# Mutating a minibinder against a DUF559 domain-containing protein

The starting design was an 86-residue minibinder, modelled against a DUF559 domain-containing protein from Alphaproteobacteria.

Target sequence: MRGRKEAPIRLARGLRVNQTDEETVLWNRIRNRQIDGHKFARQIPIGRYSCDFVCREKKLVIEVDGGQHADSVADVVRDRYMADEGYRVLRFWNNDVLGNIEGVLLTIQSELAG

Starting design: QRLRVIAERSSPDGSIRARILRAGDIVWALVRQGNTTISPSATLEGDTIRFVAPNRSQARALRRIWRRDYEVERADRRITLRPRRR

This is the structural model for those sequences.
Amino acid sequence: MRGRKEAPIRLARGLRVNQTDEETVLWNRIRNRQIDGHKFARQIPIGRYSCDFVCREKKLVIEVDGGQHADSVADVVRDRYMADEGYRVLRFWNNDVLGNIEGVLLTIQSELAG
Amino acid sequence: QRLRVIAERSSPDGSIRARILRAGDIVWALVRQGNTTISPSATLEGDTIRFVAPNRSQARALRRIWRRDYEVERADRRITLRPRRR
Repeated sequence: MRGRKEAPIRLARGLRVNQTDEETVLWNRIRNRQIDGHKFARQIPIGRYSCDFVCREKKLVIEVDGGQHADSVADVVRDRYMADEGYRVLRFWNNDVLGNIEGVLLTIQSELAG
Repeated sequence: QRLRVIAERSSPDGSIRARILRAGDIVWALVRQGNTTISPSATLEGDTIRFVAPNRSQARALRRIWRRDYEVERADRRITLRPRRR
């Protein structure tokens, strides 16, 4: 099990519950159907992966990333799994969430419309 | 206020779709590969758009894609799009 990138969900949740201001900032702006009436849920497992935010109606996963590049092997495997389950993945960098939340929300809205 | 698509191009095989979106002074450079989209924010100074590509491979592809519509400068992952001269 140590060779896998993902940690057990219980342990990772315990270590990260209060760790990301960026996820909290974004959650407070998308929760309660604030973006065109679409429902998001946070920290939702899809298969063995915990997803930051999920809109099941539109099959959209939103991830806030601390600067990881999109082509890491682990990200490729995760993204392939999400695609096989019918999900699109939209990633934002942490500094964009903190530094341009309005642009992030407009981008999410645009992706939900398409 | 909604983002409007002001430019859109795909690679010849459709594997990369690049869009520039704008609402007032907010500009975004969306890059989709497969079912994954990465959305670095961009800056707009006059008609010049600047952003950082998700990785070097995509930066090279974006230069090839966008040079059809813009004068494109690339330094590593940093992309600058300027209007083409007449």

All structures and binding changes described here came from computer prediction, with nothing measured at the bench.

The binder's fourth strand lay alongside a target strand, with binder N35, T37 and S39 forming backbone hydrogen bonds to the stretch containing target V89 and R91. At either end, binder T36 and S41 hydrogen bonded to target D79 and D96, respectively. Nearby, binder L3, W28 and L30 rested on a target helix bearing G103, L106 and T107, while binder R2 and R19 formed salt bridges with target D36 and E111.

Each candidate was made from the parent sequence, meaning the best design so far, and compared with it. Mutations were carried forward only when the candidate outperformed that parent.

## The third strand and the target helix

The first candidate combined W28D and I38E. Binder W28 had nestled against target F92, D96, G103 and V104 and hydrogen bonded to the G103 backbone, while binder I38 only grazed target R91 and W93. The pair was predicted to be strongly deleterious. No reliable binding pose emerged, plausibly because two hydrophobic side chains had become acids, which are costly to shield from water.

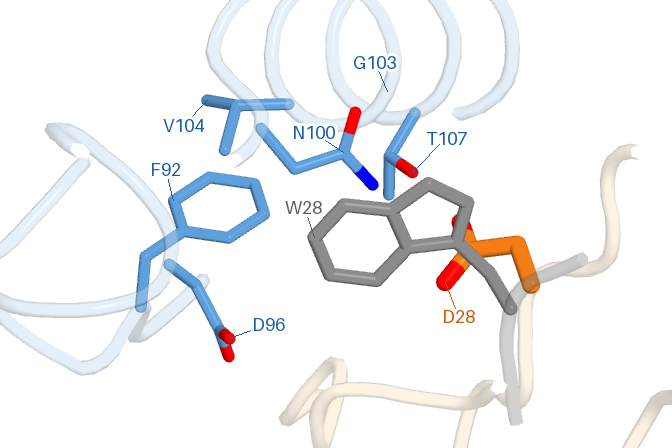
Binder W28D laid onto the earlier pose, with the old side chain in gray, the new one in orange and target residues, including F92, D96 and V104, in blue. Dashes in these pictures mark polar contacts in a single prediction; the text counts only contacts that most of the models share.

Next came W28E alone, replacing the same ring beside target F92 and V104. This candidate underperformed by a wide margin in silico and could not be placed on the target with confidence. An acid at position 28 was thus enough to disrupt the model, probably by removing nonpolar packing and bringing negative charge close to target D96.

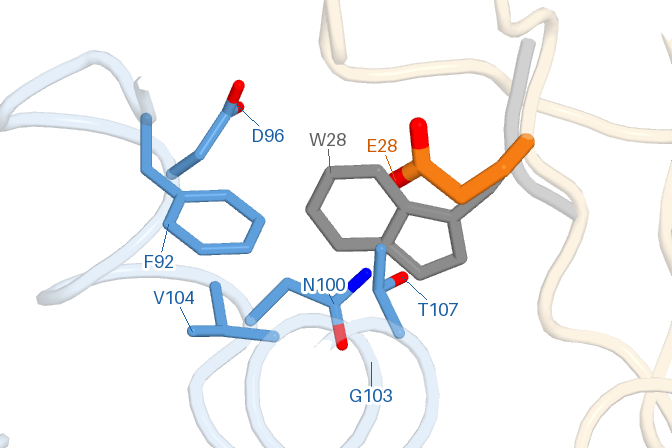
Binder W28E laid onto the earlier pose, near target F92, D96, G103 and V104.

Q1N and L30V were tried together. Binder Q1 had brushed target L106 and Q109 from the terminal loop, and binder L30 had leaned on target T107. The combination was predicted to be damaging, and its pose was uncertain. Valine may be too short to reach the helix as leucine did, although the two mutations were not separated.

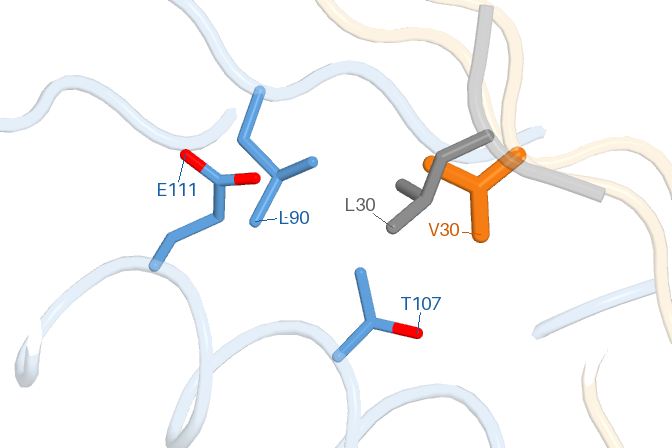
Binder L30V with target L90, T107 and E111.

## Along the paired strands

T36Y replaced the fourth-strand threonine that had touched and hydrogen bonded to target D79. It was predicted to be deleterious. With no dependable pose to inspect, one can only infer that a large ring fitted poorly where a short polar side chain had sat.

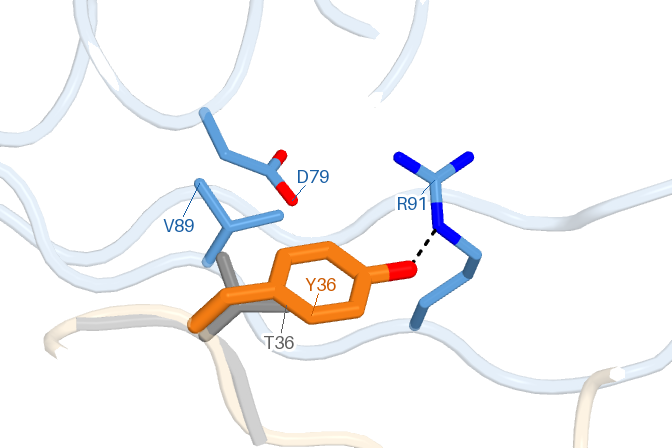
Binder T36Y with target D79, V89 and R91.

Farther along the strand, P40Q changed a proline that had made only faint contact with target W93 and D96. The mutation was predicted to be strongly beneficial and entered the parent sequence. Binder Q40 lay against target W93 and hydrogen bonded to it, and binder I26 gained contact with target N100. Meanwhile, binder R2 let go of target D36 and Q109, and binder L3 left target T107. Glutamine offers reach and hydrogen-bonding groups that proline lacks, which apparently outweighed those losses.

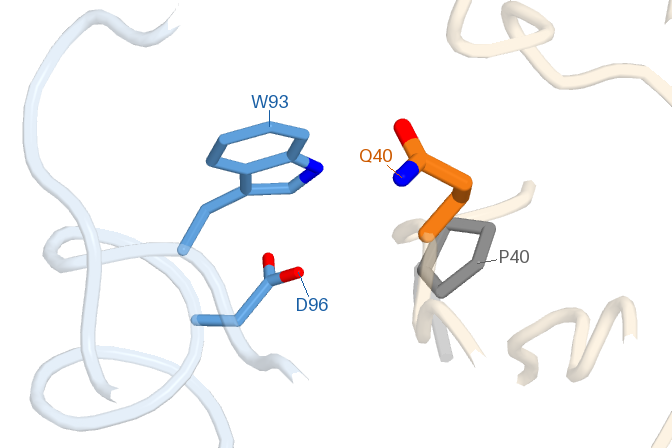
Binder P40Q with target W93 and D96.

T37F altered the middle of the pairing, where the threonine had shared backbone hydrogen bonds with target V89 and R91 and rested on L90. In silico, it greatly underperformed the parent sequence, and no convincing pose was found. Backbone bonds need the strands to lie close together, and a bulky ring may have interfered with that approach.

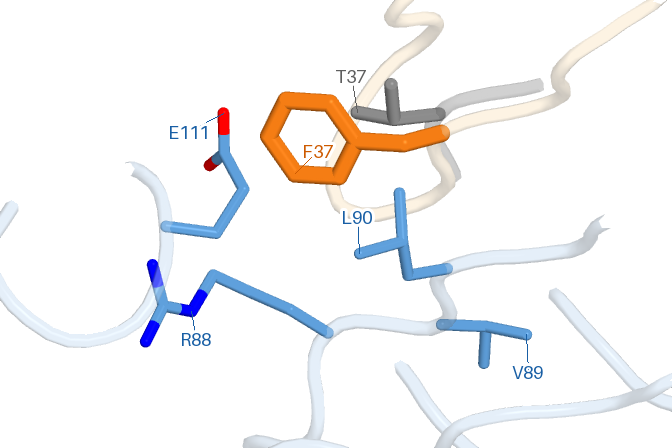
Binder T37F with target R88, V89, L90 and E111.

Another candidate carried Q1M and S41M. In this parent, binder Q1 touched target E102, and binder S41 bonded to target D96 through both backbone and side chain. The pair was predicted to be neutral and was not kept. Binder M1 still touched target E102, while M41 retained the backbone bond and settled against target G99 and N100. Binder W28 also reached target L106, as binder I26 left target N100. Added packing may have roughly repaid the lost side-chain hydrogen bond.

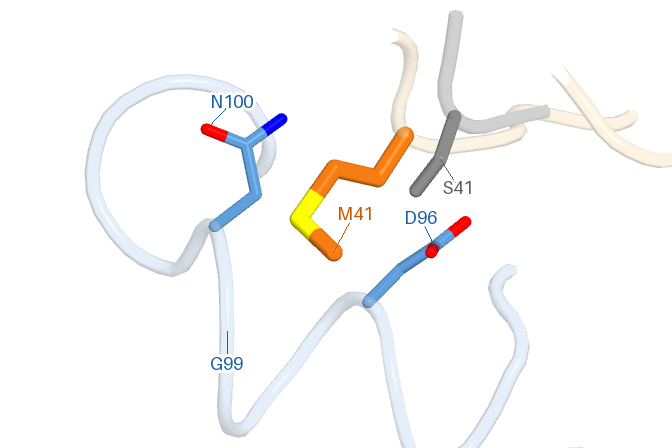
Binder S41M with target D96, G99 and N100.

## The sheet facing the helix

A23R and L30E introduced charges on the second and third strands. Binder A23 had scarcely reached target L106, and L30 had sat on target T107. Together they were predicted to be severely damaging. Binder R23 now pressed on target L106, but E30 kept only a glancing contact with target T107. The salt bridge to target E111 passed from binder R19 to R32, and binder I26 and T36 lost packing contacts. A likely explanation was that an acid near target E111 made a poor substitute for leucine, though the arginine could have contributed.

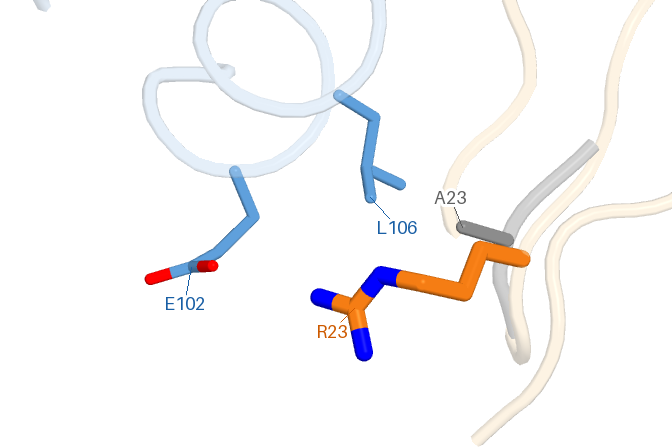
Binder A23R with target E102 and L106.

A23S was then paired with S39A. Binder A23 lay at the fringe of target L106, while S39 touched target F92 and made backbone hydrogen bonds to R91 and W93. This candidate outperformed in silico and became the parent sequence. Binder S23 remained marginal, and A39 kept the contacts with target R91 and F92 but lost the bond to W93. Binder L3 regained target T107, and binder I26 moved from target N100 to E102 and G103. A methyl group may suit the target's F92 ring better than a hydroxyl does, but neither mutation was tested alone.

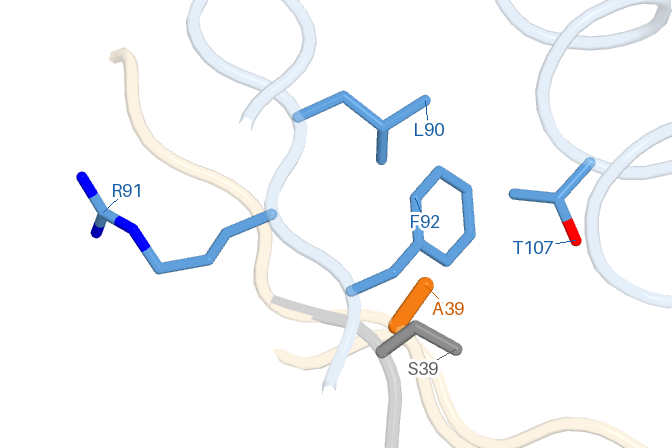
Binder S39A with target L90, R91, F92 and T107.

W28F and Q33I followed. Binder W28 then contacted target F92, D96, N100, G103 and V104, whereas binder Q33 had no consistent partner. The pair was predicted to be advantageous, and both mutations were carried forward. Binder F28 kept all those contacts except target N100, which now hydrogen bonded to binder S41. Binder I33 made no lasting contact. The smaller ring may have preserved packing while freeing target N100, although an indirect effect of isoleucine, which favors strands, was also possible.

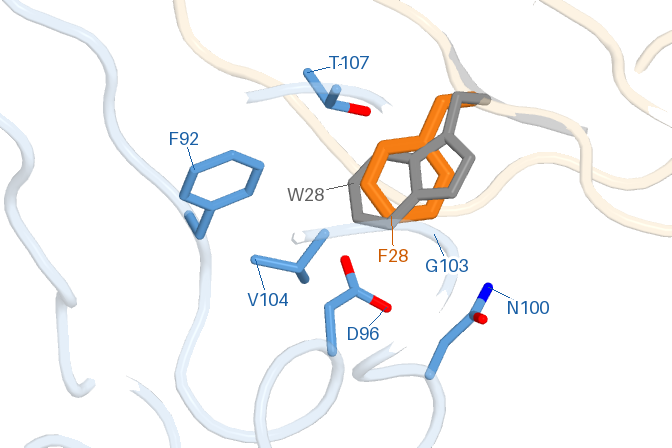
Binder W28F with target F92, D96, N100, G103 and V104.

S23L and L30Q revisited the serine that skimmed target L106 and the leucine lying on target T107. The predicted effect was strongly deleterious. Binder L23 did meet target L106, Q30 still met target T107, and binder N55 picked up target D71. However, binder L3 lost target T107 and binder I26 lost target G103. As with the earlier pairs involving position 30, the result suggested that both leucine's length and its nonpolar character mattered, without isolating either.

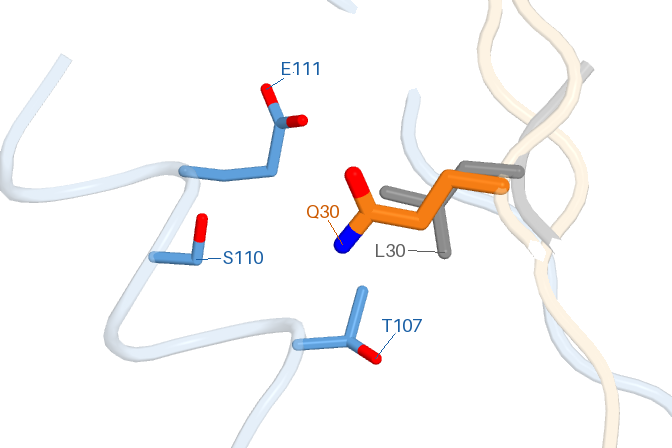
Binder L30Q with target T107, S110 and E111.

## The strand pairing and the start of the helix

Q1S came with T37Y. Binder Q1 had lightly touched target L106 and Q109, and T37 had paired with target V89 and R91 while contacting L90. The candidate underperformed its parent in silico. Binder S1 stayed peripheral, and Y37 kept the threonine's contacts and added target R88. Although binder N35 gained contact with target D79, it lost its backbone bond to target V89. Binder T36 and L30 also came away from target V89 and T107, respectively. Taken with T37F, this suggested that an aromatic ring here unsettled its neighbors.

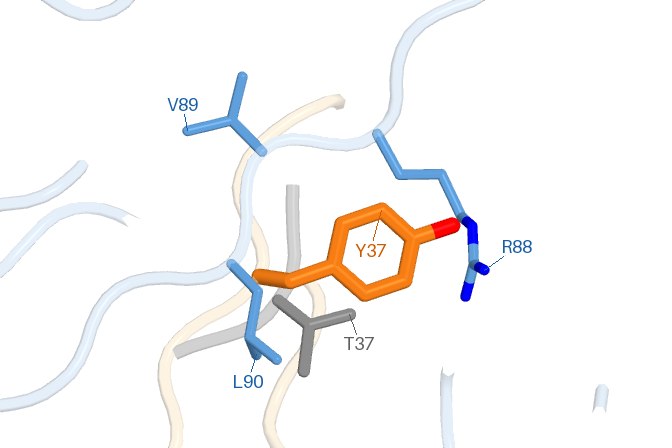
Binder T37Y with target R88, V89 and L90.

In the candidate bearing I26L and A53I, the original isoleucine had covered target E102 and G103, and the loop alanine had no regular contact. These mutations were predicted to be damaging. Binder L26 reached only target E102, and I53 found no stable partner. Isoleucine's branching near the backbone may have fitted the helix better, but the contacts did not reveal what position 53 contributed.

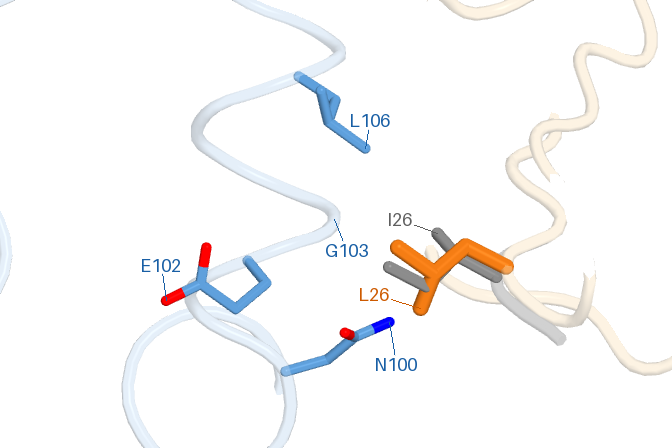
Binder I26L with target N100, E102, G103 and L106.

## Around target F92 and N100

F28H and T36H introduced two histidines. Binder F28 had lain among target F92, D96, G103 and V104, while T36 bonded to target D79 and touched V89. The result was predicted to be deleterious. Binder H28 hydrogen bonded to target N100 and T107 and stayed on G103 and V104, but lost F92 and D96. Binder H36 kept the threonine's partners and added a bond to target R91. The extra polar bonds, which must compete with water, probably could not make up for lost aromatic packing.

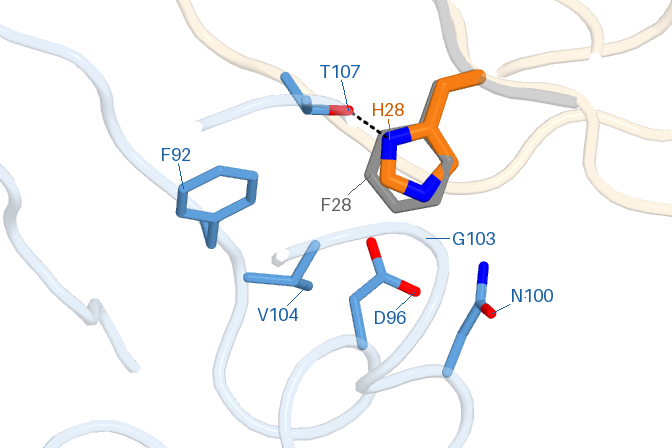
Binder F28H with target F92, N100, G103, V104 and T107.

L3E and F28I changed the loop leucine resting on target L106 and T107, along with the same ring beside target F92. This pair underperformed in silico. Binder E3 kept target L106 and bonded to S110 but left T107, and binder I28 touched only target G103. New backbone bonds from binder N35 and T36 to target D79 evidently did not compensate. Isoleucine's reduced contact suggested that position 28 needed a broad ring as well as hydrophobicity, though L3E may have shared the cost.

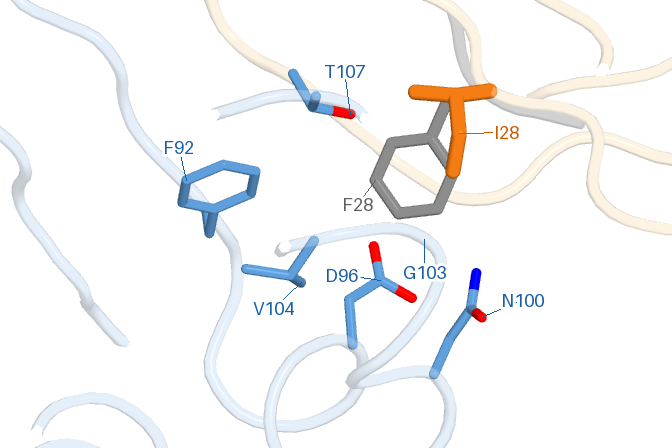
Binder F28I with target F92, D96, G103 and V104.

S41Q was combined with V52E. Binder S41 had hydrogen bonded to target D96 and N100, while V52, on the binder's sixth strand, had no persistent contact. The mutations were predicted to be tolerated, leaving the parent sequence unchanged. Binder Q41 kept the backbone bond to target D96 and both bonded to and leaned on N100. Binder E52 stayed unengaged, and F28 lost contact with target D96. As with methionine, the side chain at position 41 seemed exchangeable while the backbone bond survived.

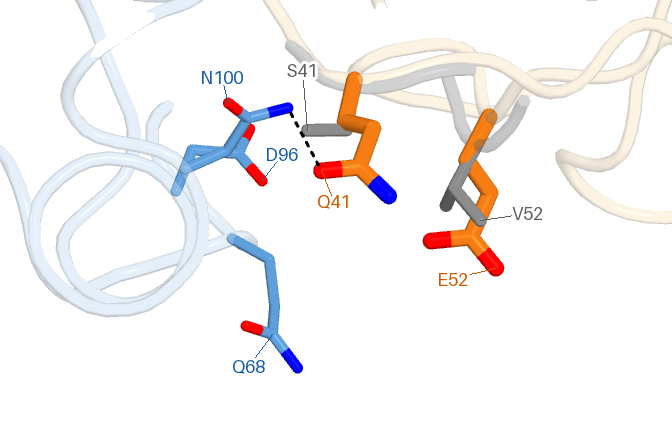
Binder S41Q and V52E with target Q68, D96 and N100.

I26E and R77V replaced the isoleucine over target E102 and G103 and a loop arginine without a consistent partner. The candidate was predicted to be damaging to binding. Binder E26 traded its packing for a hydrogen bond to target N100, V77 formed no lasting contact, and binder N35 and T36 gained backbone bonds to target D79. Removing nonpolar contact while placing an acid near target E102 was a plausible cause, although R77V could not be excluded.

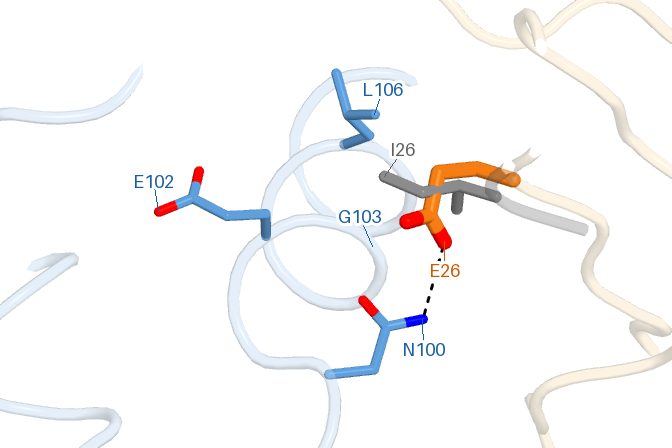
Binder I26E with target N100, E102, G103 and L106.

## The whole interface

The best design was the candidate that introduced W28F and Q33I, having inherited P40Q, A23S and S39A. It greatly outperformed the starting design in silico, and its interface was predicted with confidence.

Final design: QRLRVIAERSSPDGSIRARILRSGDIVFALVRIGNTTIAQSATLEGDTIRFVAPNRSQARALRRIWRRDYEVERADRRITLRPRRR

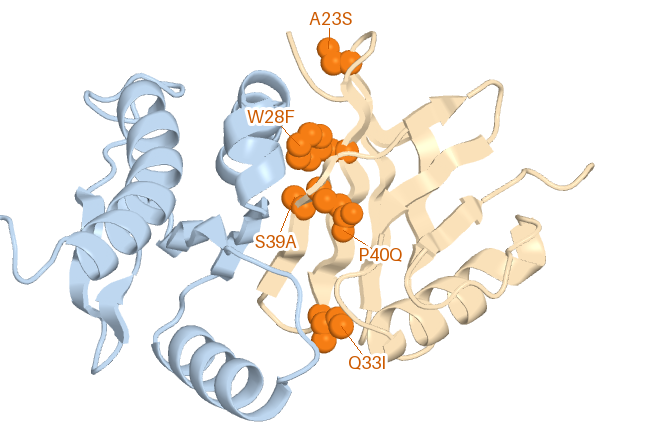
The final complex, with the target in pale blue, the binder in pale orange and side chains that differ from the start as orange spheres.

The predictions favored a binder that paired a strand with target V89 and R91 through the backbones of N35, T37 and A39. Compact side chains suited this stretch: threonine at binder positions 36 and 37 and, on the evidence of a paired mutation, alanine at 39. Glutamine at 40, against target W93, gave the only gain traceable to a single mutation. Binder position 41 accepted longer side chains while keeping its backbone bond to target D96.

Against the helix, the models preferred a nonpolar surface. This meant a hydrophobic aromatic ring at binder position 28 beside target F92 and V104, isoleucine at 26 over target G103, and leucines at 3 and 30 on target T107, with binder R19 bridging to target E111 at the edge. The predictions argued most directly against an acid at 28 and bulky rings at 36 or 37. Paired mutations also weighed against shortening L30 or making positions 26, 28 or 30 polar, even when that brought new hydrogen bonds.